Q: What is the target, and where does the binder sit on it?

A: It is the transcriptional regulator MraZ from Lentisphaerota, possibly a single domain of it. The modelled site is mostly helical, with some strand and loop, and has aromatic and aliphatic side chains alongside charged ones.

Q: The target sequence is: MLAFCGIDRCLLDANGRLKFSPRVLEDFARCGSEVVLHCLPEGAIAVYPEEFYRQMRSAEPNPAEKVSQSMLYRSSLRRFGAWSRSEKISAQGRITIPQEYREQAGLKNGAVVVVGVEVGVEIWDRERWMEEQRTGMEHAREKGEREMASDLMVQEQKN

The starting design, an 86-residue minibinder, is: SREETPRERVIRLKMRFLWLLFVFPITDDEEELRYVMGELAEIRRGVREVYEENRGSLSREVLRAIVDLLRRVEYNMRRVERLLAR

Predicted structure:
């Protein structure tokens, strides 16, 4: 199932507000107006419908046991939780990104991109998005030679 | 308890995969990389089990979802392997 695909250019105003495009709003409307904001470690804001967030979280096996027995797991969850919060898309199709989240993600007011990522969107500073794509192009060239096994699996399914 | 359908299992495994990468982004930390690799292997095993246990009865939609998820899991396993090798 694909929702939330493509890329939009948007403006983040001085108060941290961003209005989503009609296409993105249609995707959110299918899931409700409640979302989770999360600061990604690469420096972007993920905005995911609360329903998808709950589904992802509930798919983790034995979370209580992992929390009690793994310092690594606890540390990762603590970082994730510290940079996640519930928000609501307004009737006008806007969200407000808190200042501390904007600072942590490197978002300045002005030009941003909104990227569909299947289960929600990611908001990136426009210039940093361009750098991320450049790095990804370098990795894709290197990886193309090593993905032959996966391509063979896909060809077998077509047969 | 109610038996989970193959489609429901693939969706749950996909959600587990997405959650893993949200909580543990792939970095240069060896301990984190080993944890992520182990979880990716578990997810791969689960997806392969759905295919094998239901061979011949899976819809095209579910087969595509299986292939797509396996490609994503294996891609990330290779990425982690490269980082561990350095």
């Amino acid at each position: 199932m694909l929702a939330f695909c493509g890329i939009d250019r948007c403006l983040l105003d001085a108060n941290g507000r961003l209005k989503f495009s009609p296409r993105v709003l249609e995707d959110f409307a299918r899931c409700g107006s409640e979302v989770v904001l999360h600061c990604l470690p690469e420096g972007a804001i993920a905005v995911y419908p609360e329903e998808f967030y709950r589904q992802m979280r509930s798919a983790e096996p034995n979370p209580a046991e992992k929390v009690s027995q793994s310092m690594l797991y606890r540390s990762s969850l603590r970082r994730f939780g510290a940079w996640s919060r519930s928000e609501k898309i307004s009737a006008q199709g806007r969200i407000t990104i808190p200042q501390e989240y904007r600072e942590q993600a490197g978002l300045k007011n002005g030009a941003v991109v909104v990227v569909g990522v299947e289960v929600g969107v990611e908001i990136w500073d426009r210039e940093r998005w361009m750098e991320e794509q450049r790095t990804g192009m370098e990795h894709a060239r290197e990886k193309g030679e090593r993905e032959m096994a996966s391509d063979l699996m896909v060809q077998e399914q077509k047969n | 308890s109610r038996e989970e359908t193959p489609r429901e299992r693939v969706i749950r495994l996909k959600m587990r995969f997405l959650w893993l990468l949200f909580v543990f982004p792939i970095t240069d930390d060896e301990e984190e990389l080993r944890y992520v690799m182990g979880e990716l292997a578990e997810i791969r095993r689960g997806v392969r089990e759905v295919y094998e246990e239901n061979r011949g009865s899976l819809s095209r939609e579910v087969l595509r979802a299986i292939v797509d998820l396996l490609r994503r899991v294996e891609y990330n396993m290779r990425r982690v392997e490269r980082l561990l090798a350095r």

What kind of evidence do we have?

A: All structures and outcomes here are computed, and none has been checked by experiment.

Q: The first trial is R78E. In the binder's third helix, R78 forms a salt bridge with the target's E147. What happens to predicted binding?

A: It stays about the same. E78 pairs with the target's K143 instead, so one salt bridge probably makes up for the other. The starting design remains the running best.

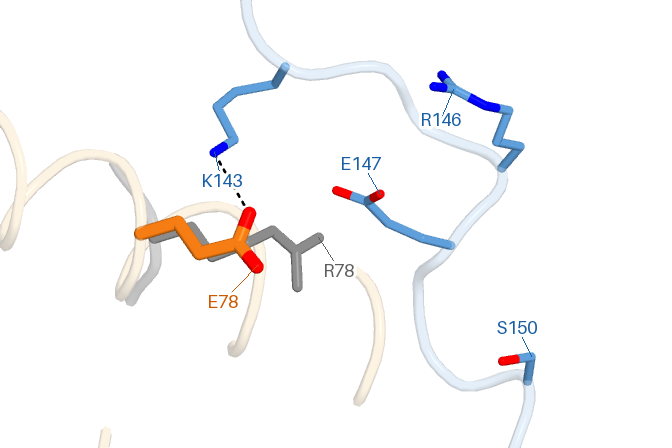
R78E beside the target's K143, R146, E147 and S150, with the old side chain in gray, the new one in orange and target residues in blue. Throughout, dashed lines are the polar contacts of just the one model drawn; the text counts only contacts that most of the models share.

Q: E32, in the binder's second helix, rests against the target's L72. Is the E32Q variant predicted to bind more strongly?

A: No, it appears comparable and is not kept. The binder shifts, but Q32 still meets L72, which suggests that this contact needs no charge.

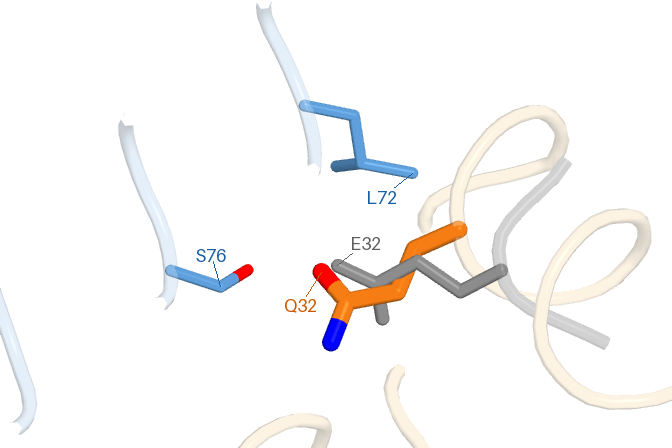
E32Q with the target's L72 and S76.

Q: F22, in the binder's first helix, contacts the target's Y48, M56 and F80. F24, in the following loop, contacts the target's L72, Y73 and S76. Is predicted binding worse or better with F22D+F24H?

A: Far worse, and the pair is dropped. The binder can no longer be placed reliably, so there are no new contacts to interpret. Burying a short, charged aspartate among nonpolar side chains is plausibly costly, but this trial cannot separate the substitutions.

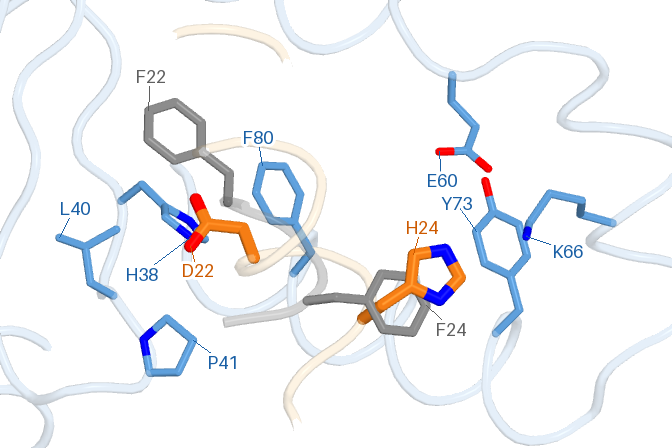
F22D+F24H with the target's H38, L40, P41, E60, K66, Y73 and F80.

Q: L18, in the first helix, lies against the target's M56 and V119. Does L18F weaken the modelled interaction?

A: No, it tightens, and this becomes the running best. F18 keeps both contacts and also reaches the target's E118. The larger ring probably covers this partly nonpolar surface more fully.

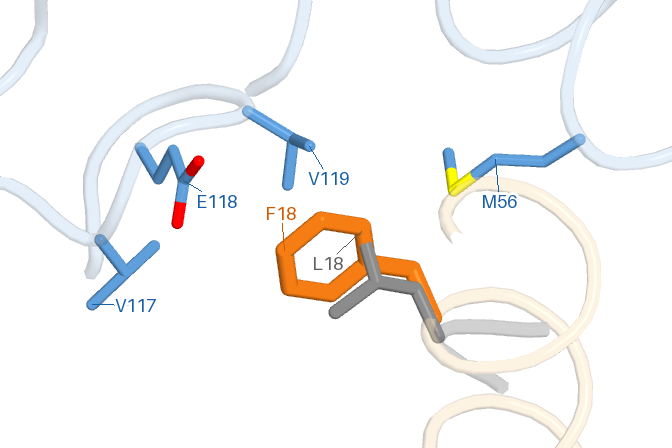
L18F with the target's M56, V117, E118 and V119.

Q: Does F22L, at the binder residue touching the target's Y48, M56 and F80, do anything to predicted binding?

A: Yes, it strengthens it, and F22L joins L18F in the running best. L22 still meets Y48 and F80, though not M56 in this model. The contacts alone don't explain the gain; perhaps leucine fits more easily beside F18, a helical turn away.

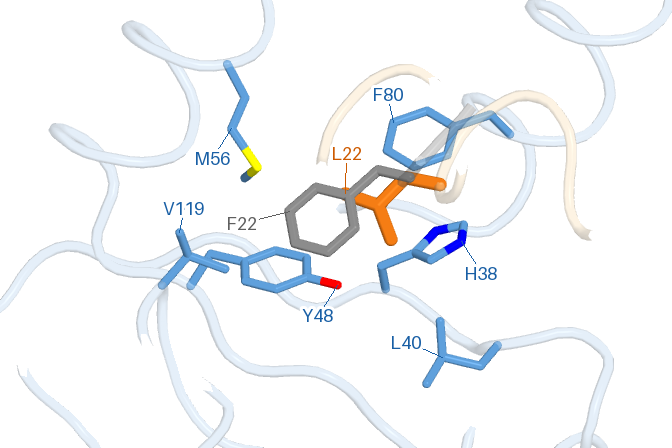
F22L with the target's H38, L40, Y48, M56, F80 and V119.

Q: R55, in a binder loop, has no consistent contact with the target. Would swapping the running best for the R55A variant improve predicted binding?

A: No, it's a lateral change and is left out. The alanine makes no lasting contact either, so this side chain seems to matter little to the interface.

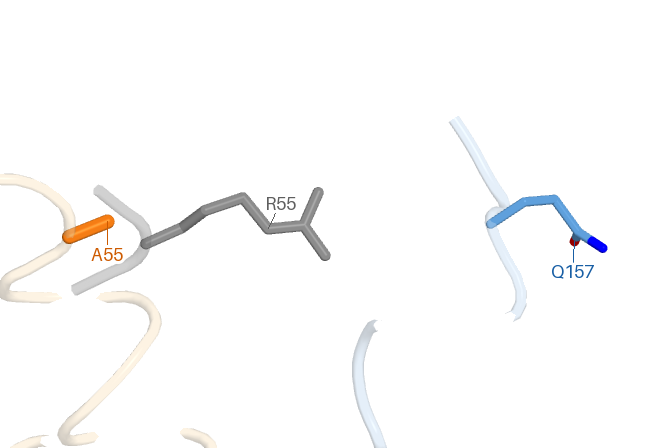
R55A with the target's Q157.

Q: E31, in the second helix, leans on the target's L72. Suppose E31M is introduced: what is binding expected to do?

A: It stays put, as does the running best. Methionine could suit a leucine neighbour, but M31 only grazes L72, so it probably buries little surface.

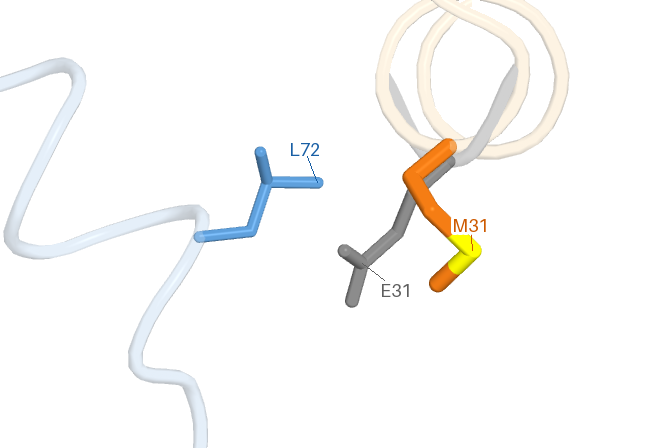
E31M with the target's L72.

Q: P25, in the loop after the first helix, sits against the target's P41. Is the P25M variant predicted to bind more strongly?

A: No, it appears to bind far more weakly and is discarded. M25 still touches P41, but the binder moves: its R16 loses the target's A59, and its F24 loses the target's L72. Proline restricts the backbone, so it may hold this loop in a shape that seats the neighbouring residues.

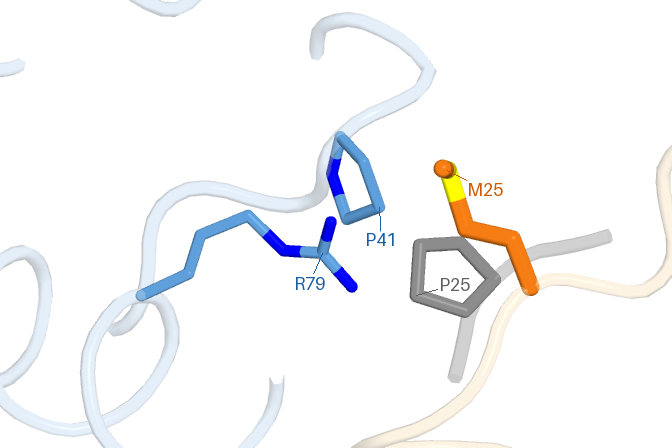
P25M with the target's P41 and R79.

Q: Y75, in the third helix, contacts the target's K143. Is modelled binding worse or better with Y75F?

A: Neither, so it is not adopted. Without the hydroxyl, F75 has no regular partner. Elsewhere, the binder's I11 picks up the target's M1, while the binder's Y35 loses the target's Y73. These changes may be minor, or may offset each other.

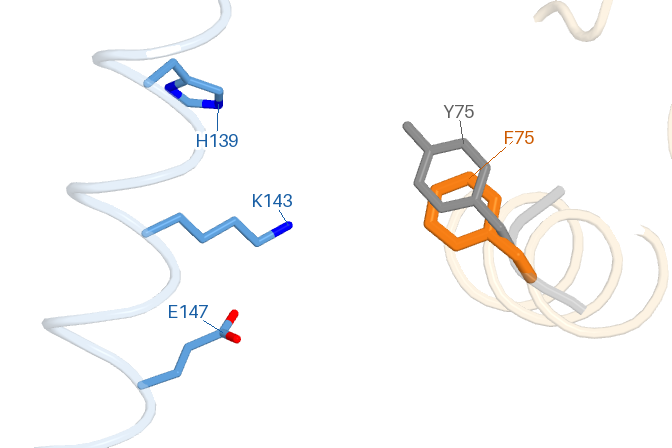
Y75F with the target's H139, K143 and E147.

Q: R82, further along that helix, hydrogen-bonds to the target's H139 and lies near the target's K143, which is also positive. Does R82E weaken the predicted interaction?

A: No, it is essentially unaffected, and R82 stays. E82 makes no stable contact. Losing the hydrogen bond may balance the relief of repulsion, or neither may count for much.

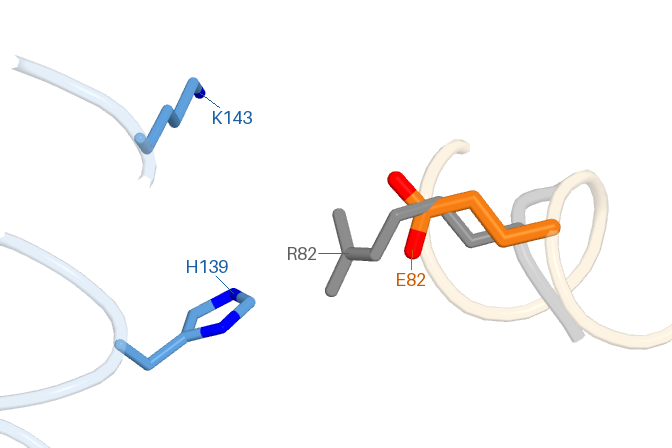
R82E with the target's H139 and K143.

Q: R71, also in the third helix, has no settled target contact. Does R71Y do anything to computed binding?

A: Not really, it's neutral and is set aside. The tyrosine finds no steady partner either, and a ring presumably helps only when it has a surface to lie on.

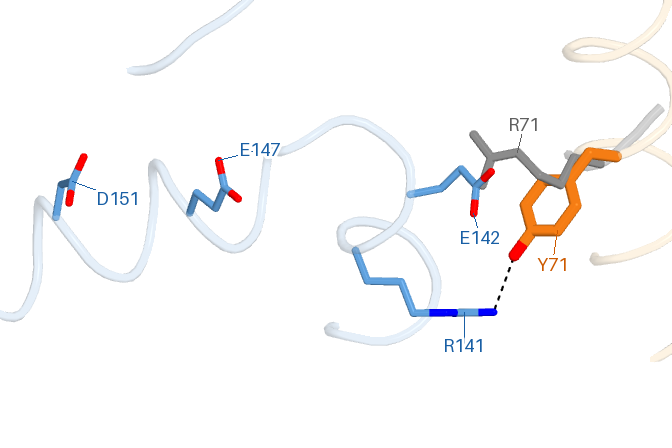
R71Y with the target's R141, E142, E147 and D151.

Q: R16, in the first helix, contacts the target's A59 and P61. E32 touches the target's L72 and, in the running best, forms a salt bridge with the target's R79. Would R16W+E32I improve predicted binding?

A: Yes, it's an improvement, and both enter the running best. W16 spreads over the target's A59, E60 and P61. I32 gives up the salt bridge and only brushes L72 and R79, while the binder's F24 loses L72. A broad indole against alanine and proline is a plausible source of the gain, but neither substitution is tested alone, so the credit belongs to the pair.

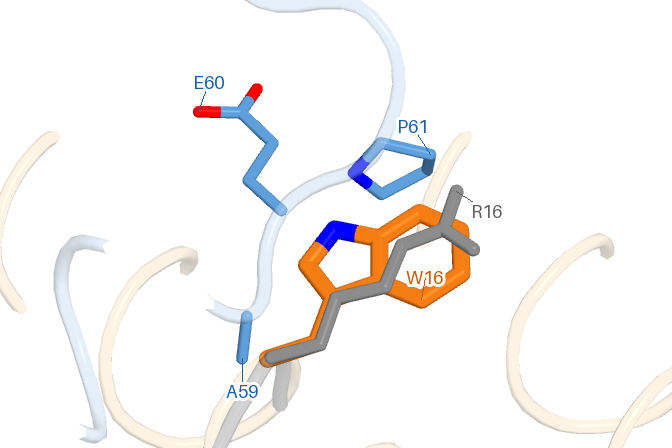
R16W with the target's A59, E60 and P61.

Q: In the running best, L22 contacts the target's Y48, M56 and F80, and R71 skims the target's A149 and L152. What happens to predicted binding with L22R+R71E?

A: It holds about level, and the pair is not kept. The binder shifts, R22 retains only Y48, and E71 has no persistent contact. The contacts don't explain this tolerance. Unlike aspartate, arginine may be long enough to lay its stem on a ring and keep its charge exposed, though R71E could also mask a cost.

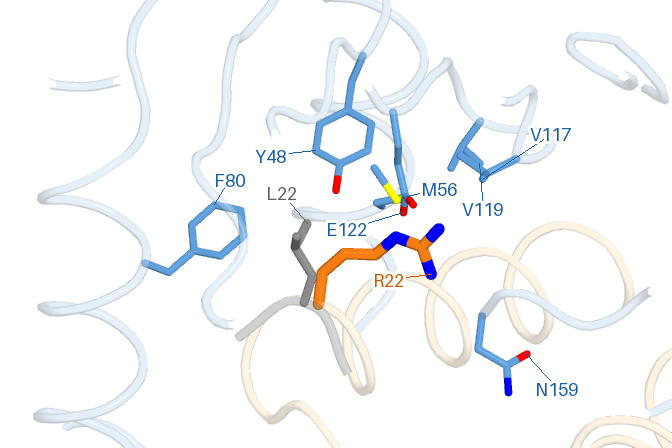
L22R with the target's Y48, M56, F80, V117, V119, E122 and N159.

Q: The binder's F24 now rests on the target's Y73 and S76. Is the F24H variant predicted to bind more strongly?

A: No, it appears comparable, so F24 stays. H24 keeps both contacts and adds a hydrogen bond to S76, suggesting that a polar ring serves too. This points toward F22D as the main trouble in F22D+F24H, although the binder has changed since that trial.

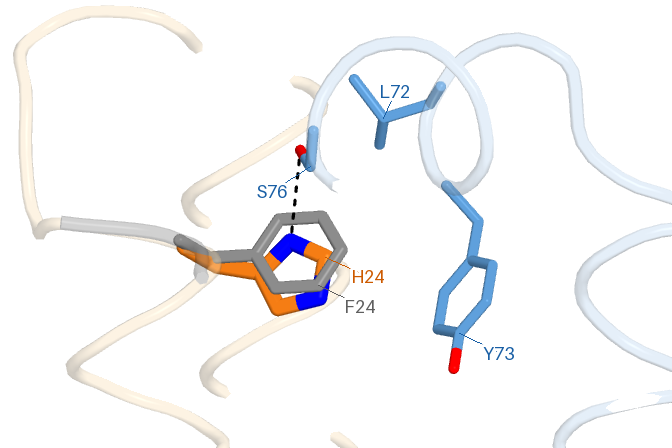
F24H with the target's L72, Y73 and S76.

Q: R44, in the second helix, makes no sustained target contact. Is predicted binding worse or better with R44N?

A: Neither, and it is not carried forward. N44 doesn't engage the target either, which probably explains the lack of effect.

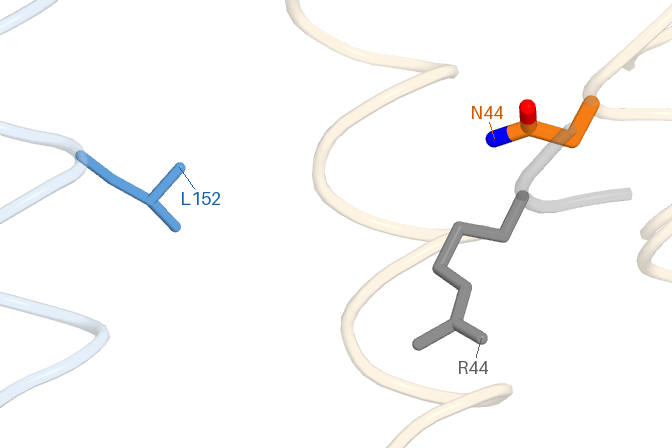
R44N with the target's L152.

Q: Which design is best overall?

A: The one carrying R16W+L18F+F22L+E32I. Its predicted binding is far better than the starting design's, and its interface is modelled with confidence.

Its sequence is: SREETPRERVIRLKMWFFWLLLVFPITDDEEILRYVMGELAEIRRGVREVYEENRGSLSREVLRAIVDLLRRVEYNMRRVERLLAR

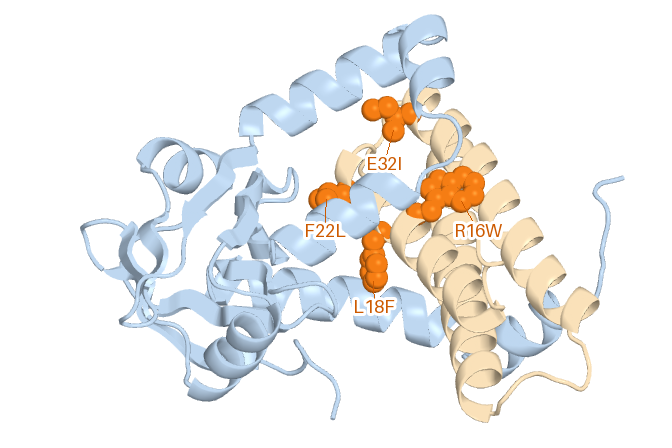
The final complex, with the target in pale blue, the binder in pale orange and the side chains that differ from the start as orange spheres.

Q: What does this target want from a binder?

A: The predictions favor a largely nonpolar face on the binder's first helix. That means an aromatic ring at 18 against the target's M56, E118 and V119, and leucine over phenylalanine at 22 against the target's Y48, M56 and F80. Tryptophan at 16, over the target's A59 to P61, is favored together with isoleucine at 32. In the following loop, position 24 accepts phenylalanine or histidine, while 25 favors proline.

Other binder residues contribute contacts but are never varied. M15, W19 and V23 extend the nonpolar face, with W19 lying among the target's Y53, M56, R57, E60 and F80. K14 and R72 form salt bridges with the target's E118, while Y35 and E39 engage the target's K66.

The predictions argue against methionine in place of the binder's P25 and against F22D+F24H, where the aspartate is the likelier liability. They show little to gain from the substitutions tried at binder positions 31, 44, 55, 71, 75, 78 and 82.